The target is a GAF domain-containing protein from Sphingomonas.

Target sequence: MDVYGAHVGSWLDVFSNEKKRQLAVDQSGALAMRGSEELERIVDVVRDYYRTQYAAISIIDKRMQTLLAERGLGVTETPRNTAFCAVTVRQGGQMLVIPDARSDPRFEEFDSVINDPFVRFYAGAPITDPAGLALGAICVADSEPLAGDFDQSLLVIMAREVERELASRMKAVVTPLT

Starting binder sequence: SNSLDVRIEKRGGRYQLIVNIGGRDHPVPPVGSVDELERAAADYFSQSPDRVVVALAVREPLRELLRRVRAADQ

The two are predicted to dock like this:
Amino acid sequence: MDVYGAHVGSWLDVFSNEKKRQLAVDQSGALAMRGSEELERIVDVVRDYYRTQYAAISIIDKRMQTLLAERGLGVTETPRNTAFCAVTVRQGGQMLVIPDARSDPRFEEFDSVINDPFVRFYAGAPITDPAGLALGAICVADSEPLAGDFDQSLLVIMAREVERELASRMKAVVTPLT
Amino acid sequence: SNSLDVRIEKRGGRYQLIVNIGGRDHPVPPVGSVDELERAAADYFSQSPDRVVVALAVREPLRELLRRVRAADQ
């Protein structure tokens, strides 16, 4: 019998961090924002600015990625374990920029990389709650690799705008008139 | 134990992924090839939110183990 093993890390940290993150998702009300006109406009702005085939605002909810707004993808929900945004939410509040997914060991075997839509470029900025917990991401993606540097400034600005829209909706929902 | 570990056991032409969480083994059903092991792992990890979280944490270590097993099979 041959045995091939690896140490991954601390399971308590893995589950404790995810439990906190999921609670933030549950408390955010973000999933109710699917189809929001303002979120659709934000996705259009980033797609047009970066001239990419794809753009989306995602929430990572349990085992699924839910797209609150998207352009070019034609889906509203995908498995979390094959979603680029699922990696973005684990980056400690930092962006994920993948110039060419075929050249990145983390992603080169992803279904969306080896099959249609043949993703090569991805950039995602985390969308956070007030405590800094990542709920999802705003992202752009393309079947062509990134040429040159990525100017992340608009994507970061728009992530903050998404956060403001989520916060505004929460105030409207929890402000009773009676 | 606080450790999260993964291993692949090869015995008699069969391959089995085992996830060890806090010292407890969680075996994935054994399969007849390394390619089938990837599919069996994906199916296993998709069945609950906790398993999806484990899948994300083990993704890179597991890919390295699969490369090692394939190289050893050459």

Nothing here is measured in a laboratory: every structure and every outcome is a computed prediction.

## Mutant 1

S3D alters a first-strand serine that grazes target H7, G9 and W11, while A57Y enlarges a second-helix alanine resting on target V14. The pair is predicted to make the binder bind worse. No reliable pose emerges, so neither substitution can be singled out, and the starting design remains the incumbent.

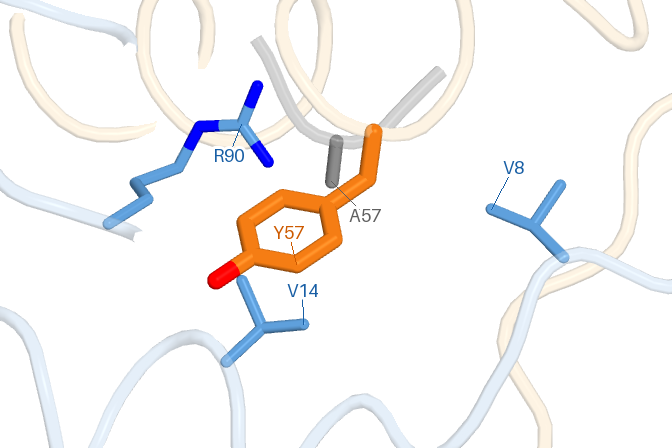
A57Y beside target V8, V14 and R90, with the old side chain gray, the new one orange and target residues blue. Only one of the repeated predictions is pictured each time, with dashes for its possible hydrogen bonds; the text goes by what most predictions agree on, which may be fewer bonds.

## Mutant 2

N2W replaces a loop asparagine that hydrogen-bonds to target S10, W11 and L12. In the second helix, V52Q changes a valine against target R63 and R80, and L65Y a leucine lying across target Y4, G5 and A6. Predicted affinity turns out far lower, and the binder cannot be placed with confidence. All three side chains grow, so crowding is a plausible cause.

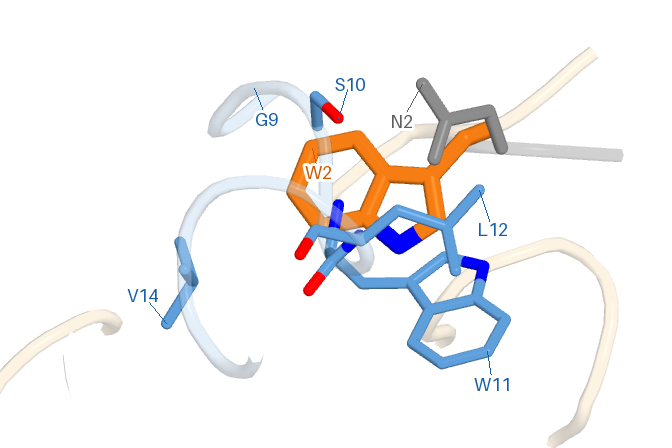
N2W, overlaid on the earlier design's pose, near target S10, W11 and L12.

## Mutant 3

R68Y and A72L change second-helix residues that both touch target Y4, with the arginine also hydrogen-bonding to the backbone of target G5. The binder's modelled hold is weaker. Its pose is uncertain, though this spot may suit a flexible arginine and a small alanine better than a ring and a branched chain.

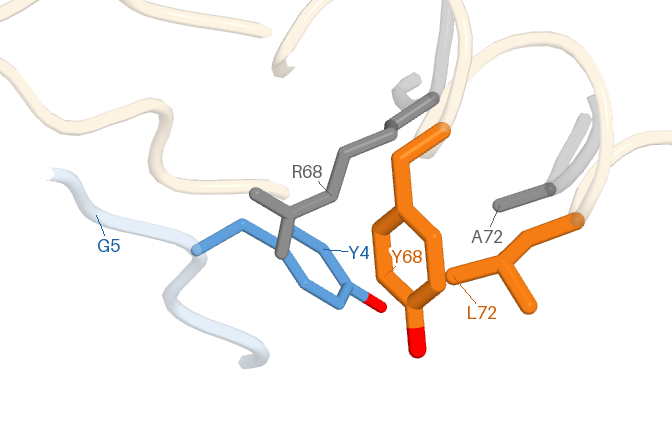
R68Y and A72L beside target Y4 and G5.

## Mutant 4

N2Q lengthens the asparagine by target S10 and L12, and K10Q neutralizes a strand residue whose backbone pairs with target D2. R63F replaces a second-helix arginine that contacts target P105 and forms a salt bridge with target E108. The mutant is expected to bind about as before, so the incumbent stays. Q2 and Q10 keep their backbone pairing, and F63 lies against target P105. The lost side-chain bonds appear dispensable, unless the substitutions offset one another.

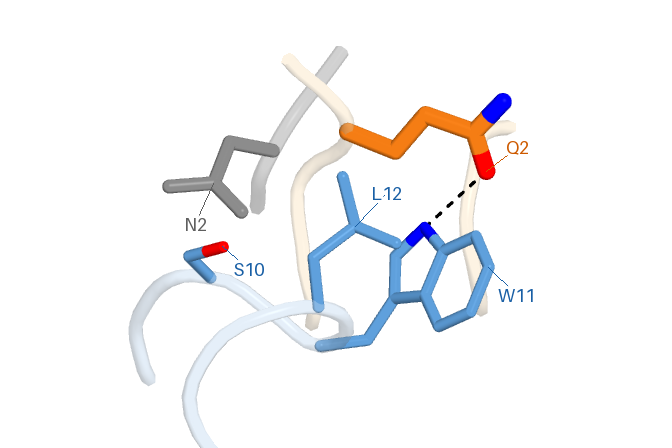
N2Q beside target S10, W11 and L12.

## Mutant 5

R11D reverses a charge in the first strand, next to target M1. L56E puts an acid in place of a second-helix leucine lying against target R80 and R90, and A57Y again enlarges the alanine on target V14. Computed affinity turns out far higher, and this mutant becomes the incumbent.

D11 still touches target M1, E56 forms a salt bridge with target R80, and Y57 reaches target R90 as well as V14. A carboxylate between two arginines is the likeliest source of the gain, especially as A57Y also appeared in a losing mutant, but its effect is not isolated.

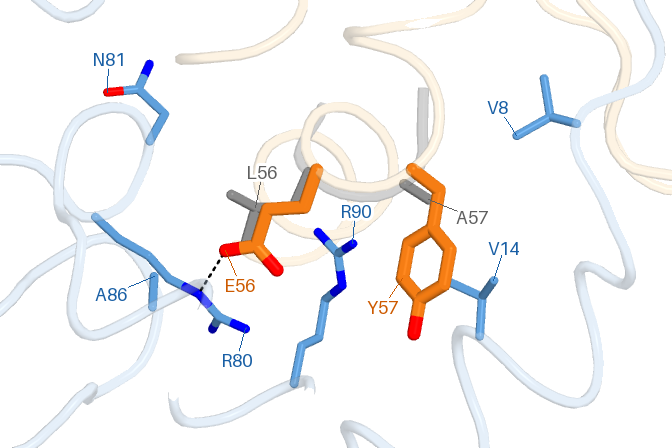
L56E and A57Y near target V14, R80 and R90.

## Mutant 6

V52A trims the valine against target R63 and R80, and R63A removes the binder arginine that hydrogen-bonds to the backbone of target P105. The modelled hold is weaker. A52 keeps its neighbors, but A63 hardly reaches the proline, and binder E38 now sits near the like-charged target E109. Since phenylalanine was tolerated at 63, lost bulk at either position seems a better explanation than the lost hydrogen bond.

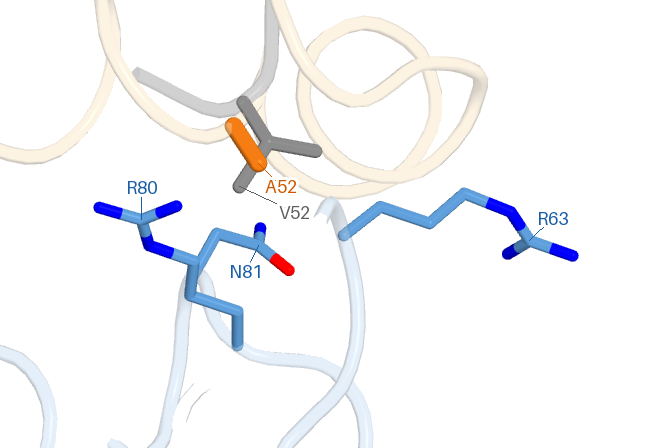
V52A beside target R63, R80 and N81.

## Mutant 7

V6L in the first strand and P61W in the second helix enlarge residues that both touch target V8, while D11W replaces the aspartate by target M1. These changes are predicted to make binding far worse. L6 and W11 in the binder keep the old contacts, and W61 adds target A6 and H7, so the contacts do not explain the loss. Two larger side chains around one valine may strain the fit.

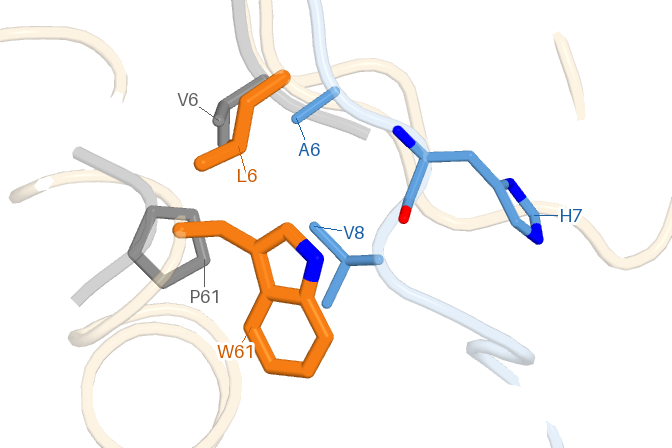
V6L and P61W beside target A6, H7 and V8.

## Mutant 8

G22D adds an acid to a loop that brushes target W11, and L65I reshapes the leucine covering target Y4, G5 and A6. Predicted affinity is lower. D22 meets target W11, but binder S1 loses its bond to that residue and binder N2 leaves target S10. I65 no longer reaches target A6. Either a disturbed N-terminus or poorer coverage by isoleucine, which branches nearer the backbone, could be responsible.

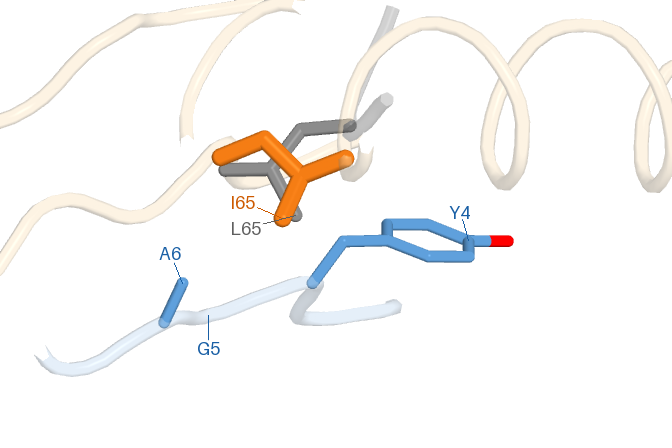
L65I beside target Y4, G5 and A6.

## Mutant 9

Three second-helix residues change: P49M by target K62 and R63, V54N on target F15, and R59E, where arginine touches target F110 and hydrogen-bonds to the backbone of target N81. The computed hold is far weaker, with no dependable pose. Asparagine may be too polar for the phenylalanine ring, and glutamate may be repelled by target E108 and E109.

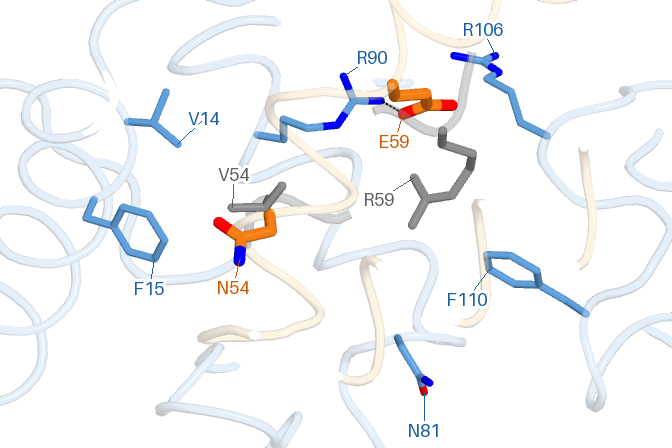
R59E and V54N near target F15, N81 and F110.

## Mutant 10

In the first strand, L4F enlarges a leucine against target V8 and W11, and R7M replaces an arginine lying on target V3. The pair is expected to make the binder bind far worse. F4 retains the leucine's contacts and backbone pairing, whereas M7 leaves target V3 and only skims Y4 and G5. That lost packing may matter, as may the fit of a rigid ring at position 4.

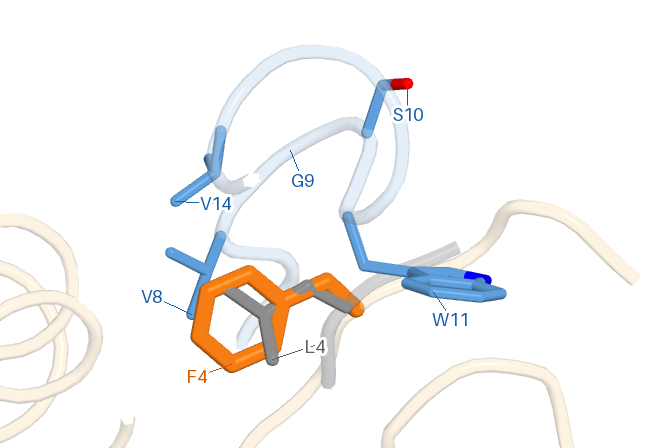
L4F near target V8, G9 and W11.

## Mutant 11

S3L replaces a serine now hydrogen-bonded to target H7. In the second helix, D50Y and E60W put aromatic rings in place of acids touching target F15 and R106, respectively. Modelled affinity turns out far lower. Each new residue contacts the old partner, but the bond to target H7 is gone and binder V54 loses target F15. Y50 may displace that valine, and W60 gives up a charge suited to the neighboring arginine.

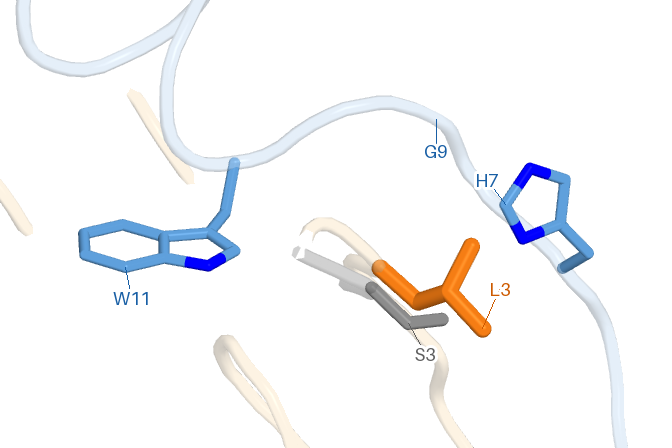
S3L beside target H7, G9 and W11.

## Mutant 12

R7I changes the arginine on target V3, and S48Y enlarges a loop serine at the fringe of target R63. The predicted hold is weaker. I7 makes only glancing contact with target V3, Y4 and G5, and Y48 gains nothing. Both replacements of binder R7 lose the packing on V3, suggesting that arginine's long stem is useful, though neither is tested alone.

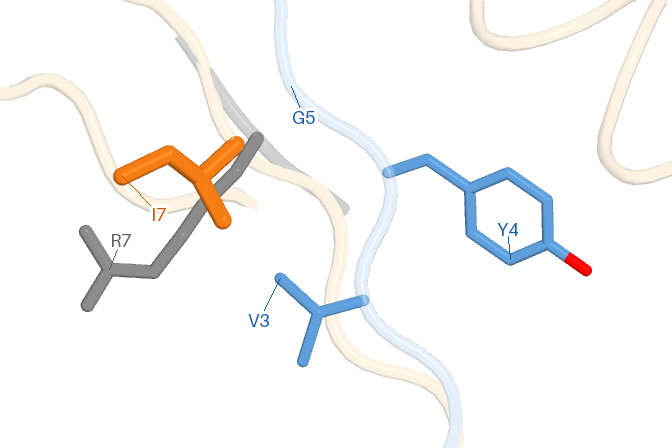
R7I beside target V3, Y4 and G5.

## Mutant 13

S1M alters the terminal residue whose backbone bonds to target W11, and K10H the strand residue paired with target D2. E56D shortens the glutamate that bridges to target R80 and bonds through its backbone to target R90. Together they are predicted to make binding far worse. H10 stays paired and D56 keeps the salt bridge, but the bond to target R90 disappears. Binder M1 drifts away, and binder N2 loses its bonds to target S10 and L12. A frayed terminus and a shorter acid could each contribute.

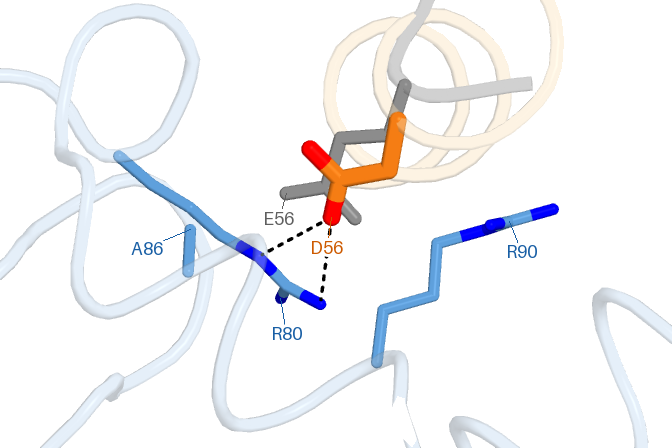
E56D near target R80, A86 and R90.

## Mutant 14

S3D replaces the serine bonded to target H7, and Y57L shrinks the tyrosine touching target V14 and R90. Computed affinity turns out higher, making this mutant the incumbent.

D3 rests against target H7 without the hydrogen bond. L57 keeps target V14 but releases R90, and binder E56 now forms salt bridges with both target arginines, R80 and R90. Leucine plausibly covers the valine while leaving R90 free to meet the glutamate. Both S3D and A57Y have now appeared in gains and losses, so their value may depend on accompanying changes.

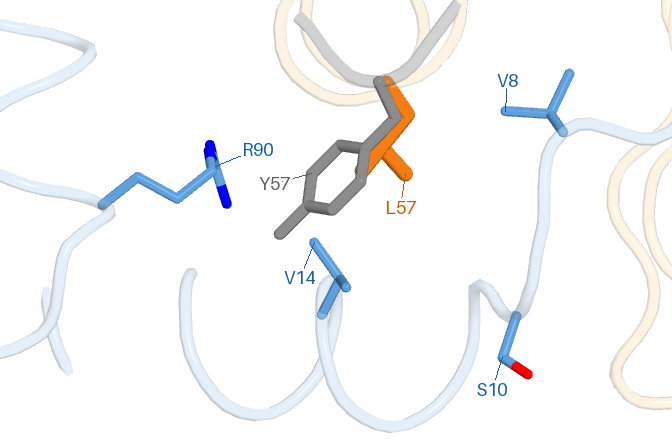
Y57L near target V8, V14 and R90.

## Mutant 15

In the second helix, R59E changes the arginine on target F110, P61I the proline on target V8, and R63H the arginine bonded to target P105 and E108. The expected hold is far weaker, and no trustworthy pose is found. Both mutants containing R59E lose their pose, which is consistent with repulsion near the target's glutamates, although other substitutions accompany it each time.

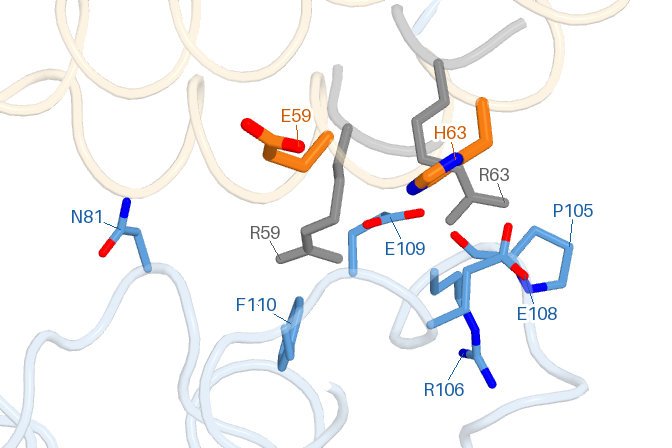
R63H and R59E near target P105, E108, E109 and F110.

## Mutant 16

V28T changes a loop residue with no lasting target contact. V52A again trims the valine against target R63 and R80, and V53L enlarges its helix neighbor on target F15 and E18. The set is predicted to make the binder bind worse. T28 stays clear of the target, A52 keeps its partners and L53 adds target V14, while binder R68 loses its bond to target G5. The contacts give no clear cause, but V52A recurring in a loss hints that valine fills this site better.

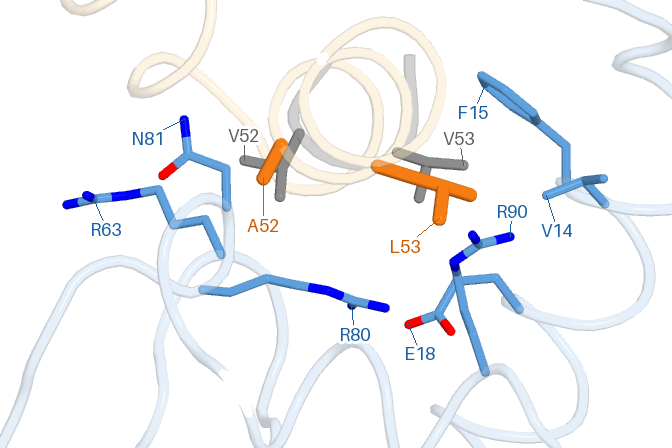
V53L and V52A near target V14, F15, E18, R63 and R80.

## What the target favors

The best design is mutant 14, carrying S3D, R11D, L56E and A57L relative to the start. It has a confidently modelled interface and is predicted to bind far better than the starting design.

Final binder sequence: SNDLDVRIEKDGGRYQLIVNIGGRDHPVPPVGSVDELERAAADYFSQSPDRVVVAELVREPLRELLRRVRAADQ

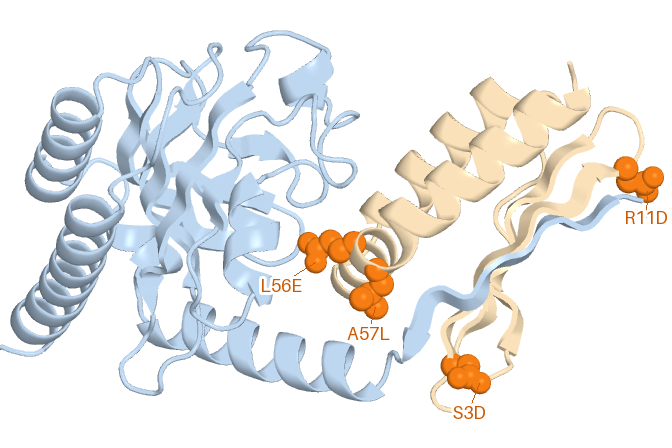
The final complex, with the target pale blue, the binder pale orange and side chains that differ from the start as orange spheres.

The predictions favor a binder whose first strand pairs, backbone to backbone, along the target from D2 to W11, with an undisturbed N-terminus and a long arginine at 7 lying on target V3. On the second helix, they favor glutamate at 56 between target R80 and R90, with leucine at 57 covering target V14. Modest nonpolar side chains suit the remaining packing: L4, V6 and P61 around target V8, V52 against target R63 and R80, V53 and V54 on target F15, and L65 across target Y4 to A6. Binder R59 and a sizable residue at 63 suit the target loop from P105 to F110.

The predictions argue against extra bulk around target V8 and Y4, an acid at binder position 59, and alanine at 52 or 63. Because every mutant combines substitutions, these single-position preferences remain inferences.